Editing a minibinder against an IS200/IS605 family transposase

The surface covered by this binder lay on an IS200/IS605 family transposase from Acidobacteriota, where nonpolar side chains from strands and a neighboring helix formed a patch bordered by lysine and arginine. The binder was an 86-residue miniprotein, and each step edited the running best. All structures and binding outcomes here are predictions, with no measured affinities behind them.

Target sequence: MNNMANTYSALFYHIVFSTKGRKRWITPDIEDRVWAYIGGVARAHGLIAIQVGGIEDHIHVLIMAKPIHSPSEIAKWLKGETSKWIHTEFDNMRSFQWQDGYGVFSVSKVKVPAVVEYIKGQRDHHSSEAFEDEYERMLERHGVEFDPQYLLG

Starting binder: SGIRVELARDEDGNLVILAYFNDEPFEGIGEEDSPLYKLLKFANDSGFNISLDPDDDEPKFVFSQEDPGEEFFEDFLEEAKEVASQ

In the starting model, binder Phe26 rested against target Lys109, Val112 and Pro113, while binder Ile29 and Tyr37 met target Met64. Binder Asn44, Phe48 and Asn49 gathered around target Arg43, and binder Leu52 and Pro54 lay along the target helix from Pro113 to Lys120.

Step 1 was Asp53Tyr, in the binder's third strand, where the aspartate only grazed target Lys120. Computed binding went up, and the variant became the running best. The tyrosine packed against Lys120, and binder Ser51 gained hydrogen bonds to target Gln51 and Lys120. The ring probably offered the lysine's long hydrocarbon stem a broader surface than aspartate could.

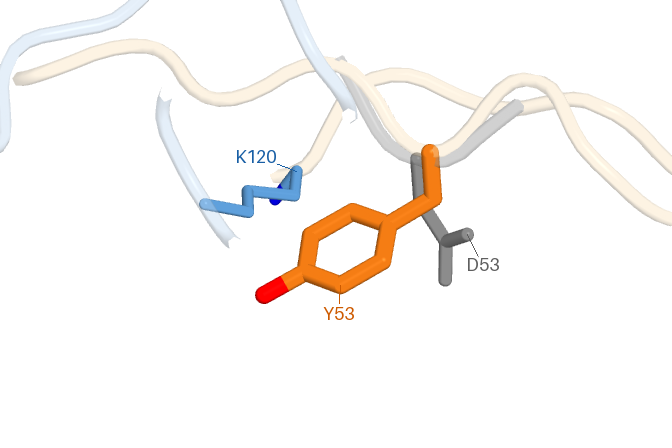
Asp53Tyr beside target Lys120, with the old side chain in gray, the new one in orange and the target in blue. Throughout, dashed lines are the polar contacts of just the one model drawn; the text goes by what most predictions agree on, which may be fewer bonds.

Step 2, Lys41Ala, shortened a residue in the binder's second helix that brushed target Ile48. Computed binding was essentially unchanged, and the edit was not kept. Alanine made the same faint contact, suggesting that the lysine contributed little on balance.

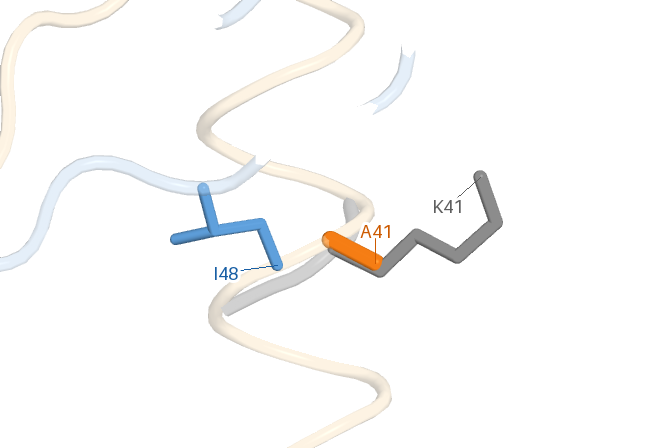
Lys41Ala beside target Ile48.

In the same helix, step 3 made Asn44Tyr. The asparagine lay against target Arg43 and Ile48 and hydrogen-bonded to the backbone of target Leu47. The edit was predicted to diminish binding greatly and was dropped. No reliable bound arrangement emerged, but a tyrosine would probably be too long to reproduce the small amide's bond to the backbone.

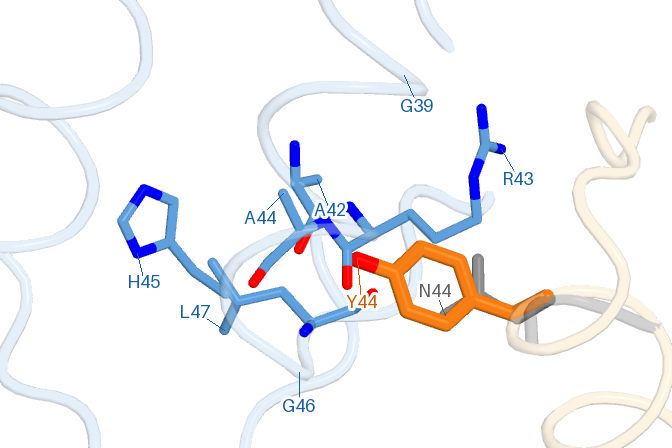
Asn44Tyr laid onto the earlier design's pose, among target residues including Gly39, Arg43 and Leu47.

Step 4 was Glu27Arg, in the binder's first helix, where the glutamate's backbone hydrogen-bonded to target Lys109. Computed binding went down, so the running best stood. Arginine kept the backbone bond, but binder Glu32 no longer packed against target Lys66. Exchanging a negative charge for a positive one beside a lysine was a likely cost.

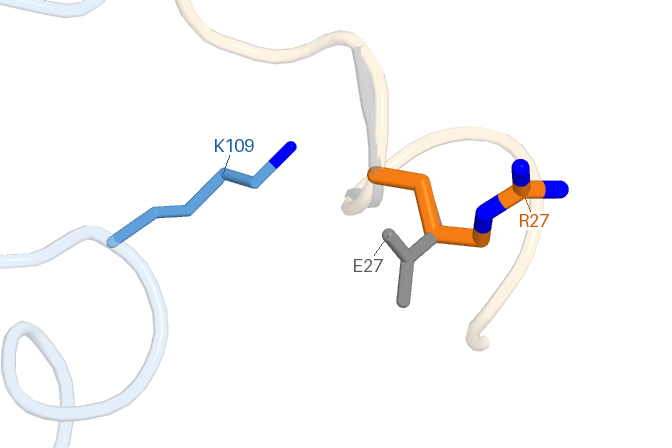
Glu27Arg beside target Lys109.

Step 5, Glu27Tyr, put an aromatic ring at that same position next to target Lys109. It was computed to be strongly unfavorable and was set aside. The binder could not be placed with confidence. Loss of the acid may have contributed, though charge alone would not explain why tyrosine fared worse than arginine.

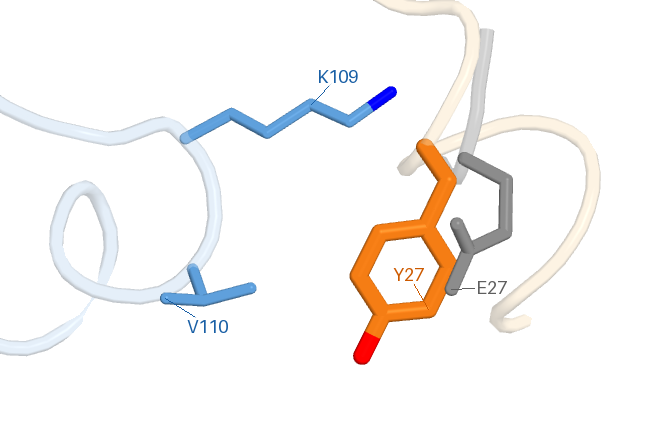
Glu27Tyr with target Lys109 and Val110.

Step 6 made Gly30Leu in a binder loop, where the glycine lightly met target Ser9, Ala10 and Met64. Computed binding went down sharply, and glycine stayed. The model gave no dependable complex. The loop probably ran too close to the target to fit a side chain as large as leucine.

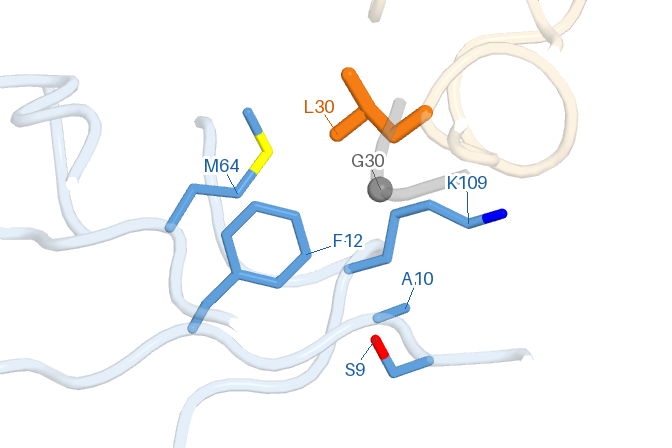
Gly30Leu overlaid on the earlier design's pose, with target Ser9, Ala10, Phe12, Met64 and Lys109.

Ser51Thr, in step 7, altered the third-strand serine that hydrogen-bonded to target Gln51 and Lys120. It was predicted to diminish binding severely and was discarded. The binder's position became uncertain. Since threonine retains a hydroxyl, its extra methyl may have crowded the site or turned that hydroxyl away from its partners.

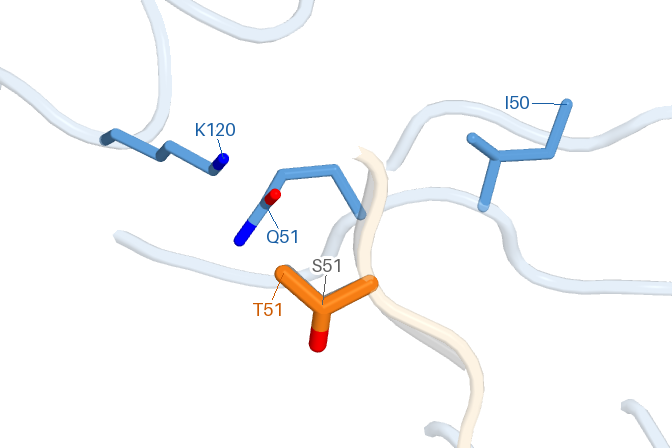
Ser51Thr with target Ile50, Gln51 and Lys120.

Step 8, Glu27Ile, returned to the residue whose backbone bonded to target Lys109. Computed binding went far down, and the glutamate was retained. There was no trustworthy pose to inspect. Isoleucine removed the charge and added a branch next to the backbone, which may have suited this helix poorly.

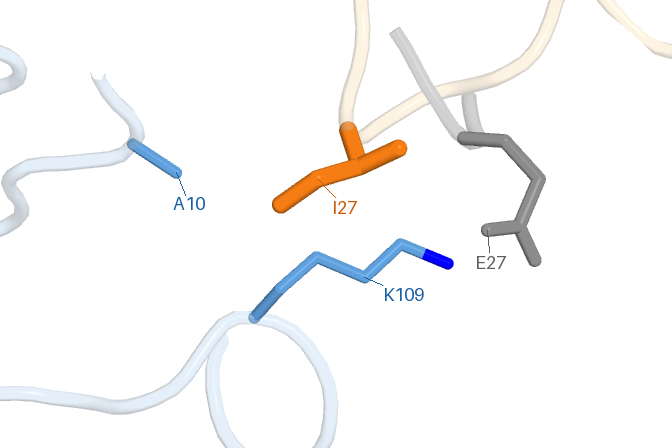
Glu27Ile with target Ala10 and Lys109.

Step 9 combined Glu31Gln, Lys41Val, Asn44Tyr and Asp55Arg. Binder Glu31, in a loop, skimmed target Ser9, and Lys41 skimmed target Ile48. Binder Asn44 engaged target Arg43, Leu47 and Ile48, while the loop residue Asp55 had no steady partner. The set was computed to be highly unfavorable and was not kept. No credible complex formed in the model. Asn44Tyr had done similar harm alone and could have been sufficient here, leaving the effects of the others unknown.

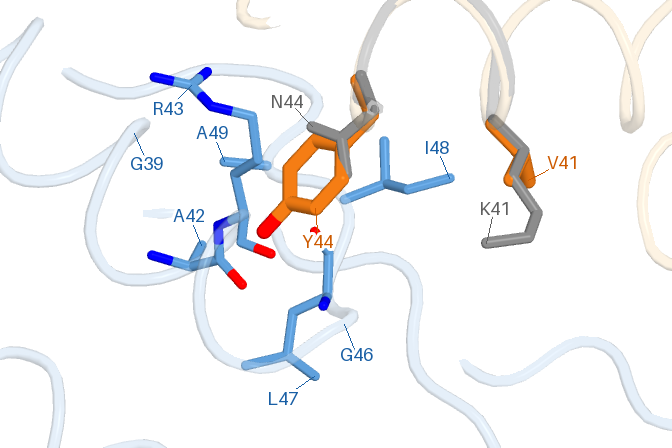
Asn44Tyr and Lys41Val laid onto the earlier design's pose, near target residues including Arg43, Leu47 and Ile48.

Step 10 was Ile50Arg in the binder's third strand, where the isoleucine lay loosely along the target strand from Ile48 to Gln51. Computed binding went down steeply, leaving the running best as it was. The pose was unresolved. A long, charged side chain was probably hard to accommodate beside this largely nonpolar stretch.

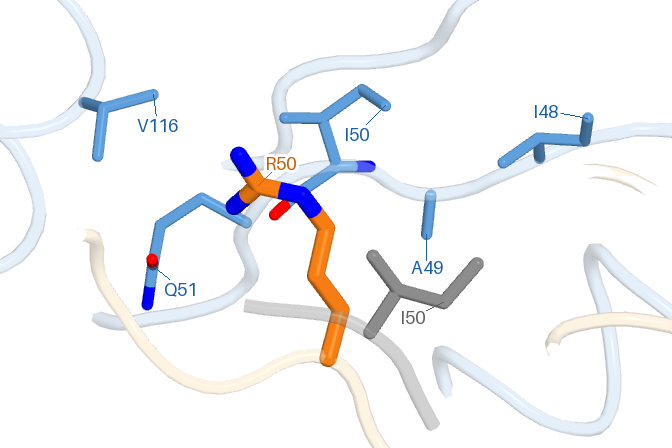
Binder Ile50Arg overlaid on the earlier design's pose, with target Ile48, Ala49, Ile50, Gln51 and Val116.

In step 11, Phe48Pro changed a binder loop residue whose backbone hydrogen-bonded to target Arg43. The edit was predicted to diminish binding by a wide margin and was rejected. No firm placement was found. Proline restricts the backbone and lacks an amide hydrogen, so it may have distorted the loop, although losing the phenyl ring could also have mattered.

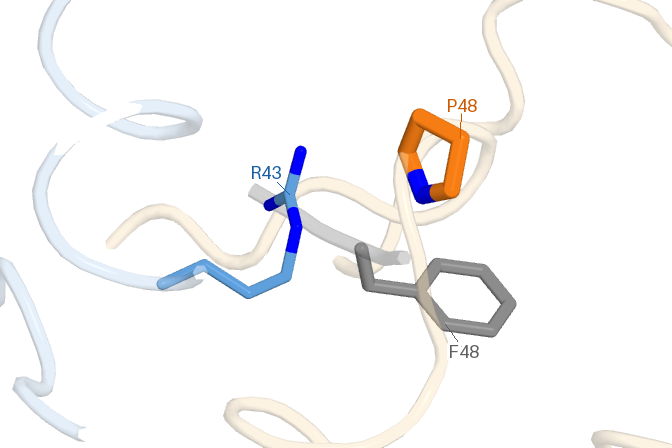
Phe48Pro laid onto the earlier design's pose, beside target Arg43.

Step 12, Tyr37Trp, enlarged the second-helix ring that rested on target Met64. This was computed to be very unfavorable, and tyrosine stayed. The new contacts could not be read reliably, but the wider indole may not have fitted the space that tyrosine occupied.

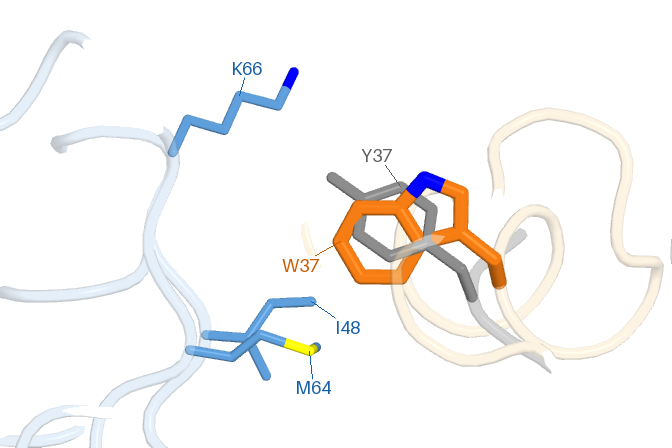
Tyr37Trp with target Ile48, Met64 and Lys66.

One helical turn along, step 13 made Leu40Trp, where the leucine was in slight contact with target Ile48, Ile50 and Met64. Computed binding went down heavily, and the edit was dropped. The model did not settle on a bound pose. Light contact evidently did not guarantee spare room, and tryptophan may have pushed the helix away from the target's strands.

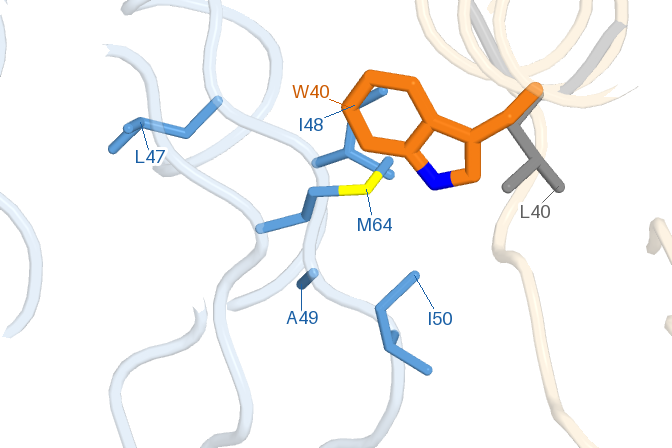
Leu40Trp overlaid on the earlier design's pose, with target Leu47, Ile48, Ala49, Ile50 and Met64.

Step 14 was Leu52Met in the third strand. The leucine packed against target Ile50 and Val116, with a backbone hydrogen bond to target Lys120. The edit was predicted to boost binding and joined Asp53Tyr in the running best. Methionine kept those contacts, reached target Val112 and Pro113, and added a backbone bond to target Gln51. Elsewhere, binder Asn44 and Gly47 gained backbone bonds to target Arg43, and binder Pro54 met target Val116. The longer, flexible side chain probably fitted better between the target's strand and helix.

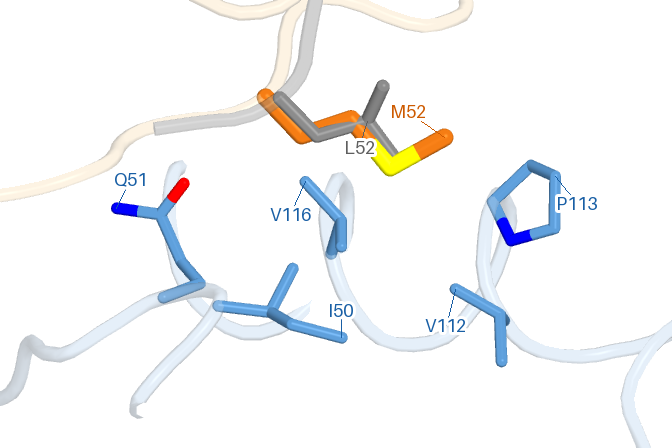
Leu52Met with target Ile50, Gln51, Val112, Pro113 and Val116.

Step 15 made Glu27Ala. In the running best, the glutamate now formed a salt bridge with target Lys109 as well as its backbone bond. Computed binding went down, and the edit was not carried forward. Alanine only grazed Lys109, binder Phe26 lost its packing on target Pro113, and the backbone bonds from binder Asn44 and Gly47 to target Arg43 disappeared. Every replacement tried here had removed the acid and fared worse, suggesting that its attraction to Lys109 helped seat the binder.

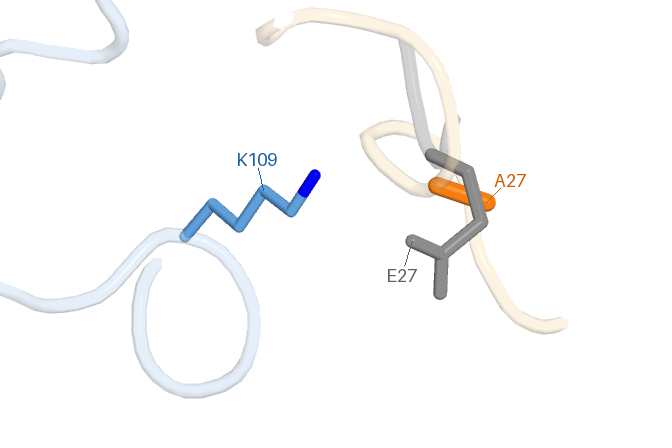
Glu27Ala beside target Lys109.

Step 16 brought together Tyr20Phe, Pro25Ala, Gly30Ala and Lys41Ala. Binder Tyr20, in the second strand, and Pro25, in the first helix, had no lasting target contact. Gly30 brushed target Ser9, Ala10, Phe12 and Met64, and binder Lys41 sat near the like charge of target Lys66. The combination was computed to be favorable and became the running best.

Binder Phe20 and Ala25 still lacked steady partners, whereas Ala30 packed against target Ala10 and Phe12, and Ala41 lightly met target Ile48. Binder Ile29 gained packing on target Met64, as did Tyr37 on target Ile48. In exchange, target Arg43 lost its hydrogen bonds with binder Asn49 and the Asn44 backbone, and binder Met52 came off target Pro113. A methyl at position 30 plausibly filled a space too small for leucine, and removing Lys41 may have eased repulsion, although that edit alone had been neutral in an earlier design. No single edit could be given the credit.

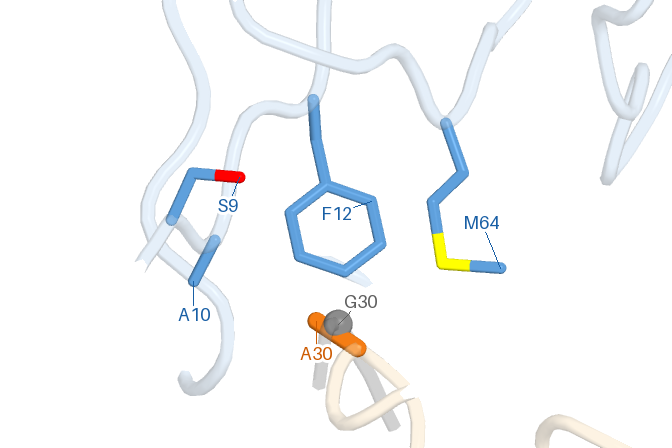
Gly30Ala with target Ser9, Ala10, Phe12 and Met64.

Step 17, Glu74Lys, reversed a charge in the binder's third helix, at a position with no regular target contact. Computed binding stayed about level, and the running best was unchanged. The lysine found no partner either, which probably explained the indifference.

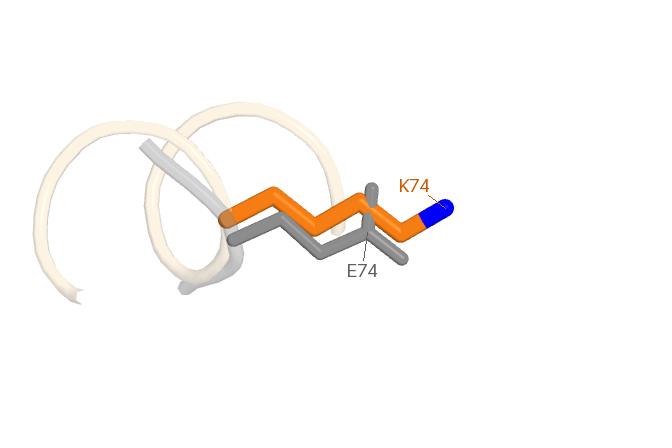
Glu74Lys, with no target residue near enough to be drawn.

Step 18 combined Glu32Lys, Pro54Val, Asp55Pro and Phe61Trp. In the binder's loops, Glu32 packed against target Lys66 and formed a salt bridge with it, Pro54 lay on target Pro113, Val116 and Glu117, and Asp55 touched the like-charged Glu117. Binder Phe61, in the fourth strand, rested on target Ile50. Together the edits were predicted to diminish binding drastically, and none was kept. The complex was too uncertain to yield contacts. Repulsion from Lys66, a reshaped loop and crowding at target Ile50 were all plausible causes, but they could not be separated.

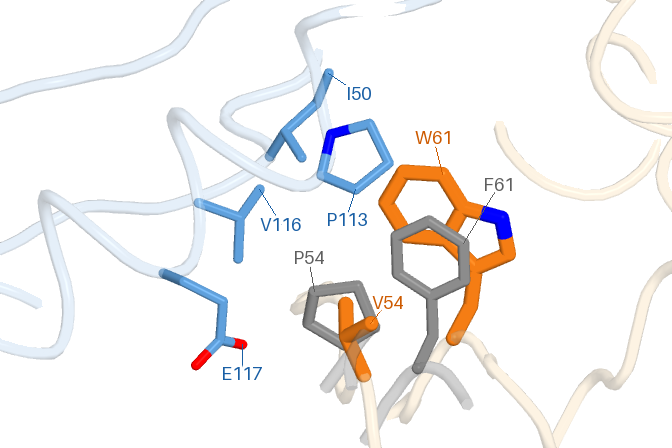
Pro54Val and Phe61Trp with target Ile50, Pro113, Val116 and Glu117.

The best design overall came from step 16 and carried Tyr20Phe, Pro25Ala, Gly30Ala, Lys41Ala, Leu52Met and Asp53Tyr. Its computed binding was far above that of the start, and its interface was modelled with confidence.

Final binder: SGIRVELARDEDGNLVILAFFNDEAFEGIAEEDSPLYKLLAFANDSGFNISMYPDDDEPKFVFSQEDPGEEFFEDFLEEAKEVASQ

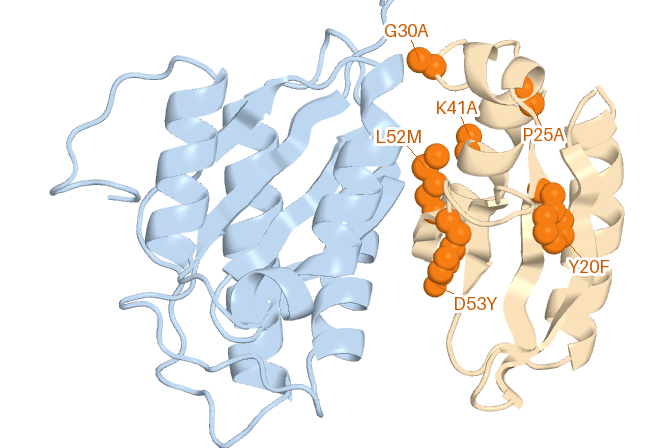
The whole final complex, with the target in pale blue, the binder in pale orange and the side chains that differ from the start as orange spheres.

On this target, the predictions favored closely fitted nonpolar side chains across the middle of the site. Binder Phe26, Met52 and Pro54 covered the target helix around Val112, Pro113 and Val116, with flexible methionine preferred to leucine at 52. Binder Ile29, Tyr37 and Phe61 covered target Met64, Ile48 and Ile50. Position 30 appeared to need a small residue against target Ala10 and Phe12, although alanine was tried only alongside other edits.

Around the rim, the predictions favored specific partners for the target's basic residues: glutamate at binder position 27 for Lys109, and serine at 51 and tyrosine at 53 for Lys120. They also favored keeping binder Asn44 and Phe48 beside target Arg43, and the best model paired binder Glu32 with target Lys66. They argued against removing the acid at 27, adding large side chains at 30, 37, 40 or 44, and placing proline at 48, arginine at 50 or even threonine at 51.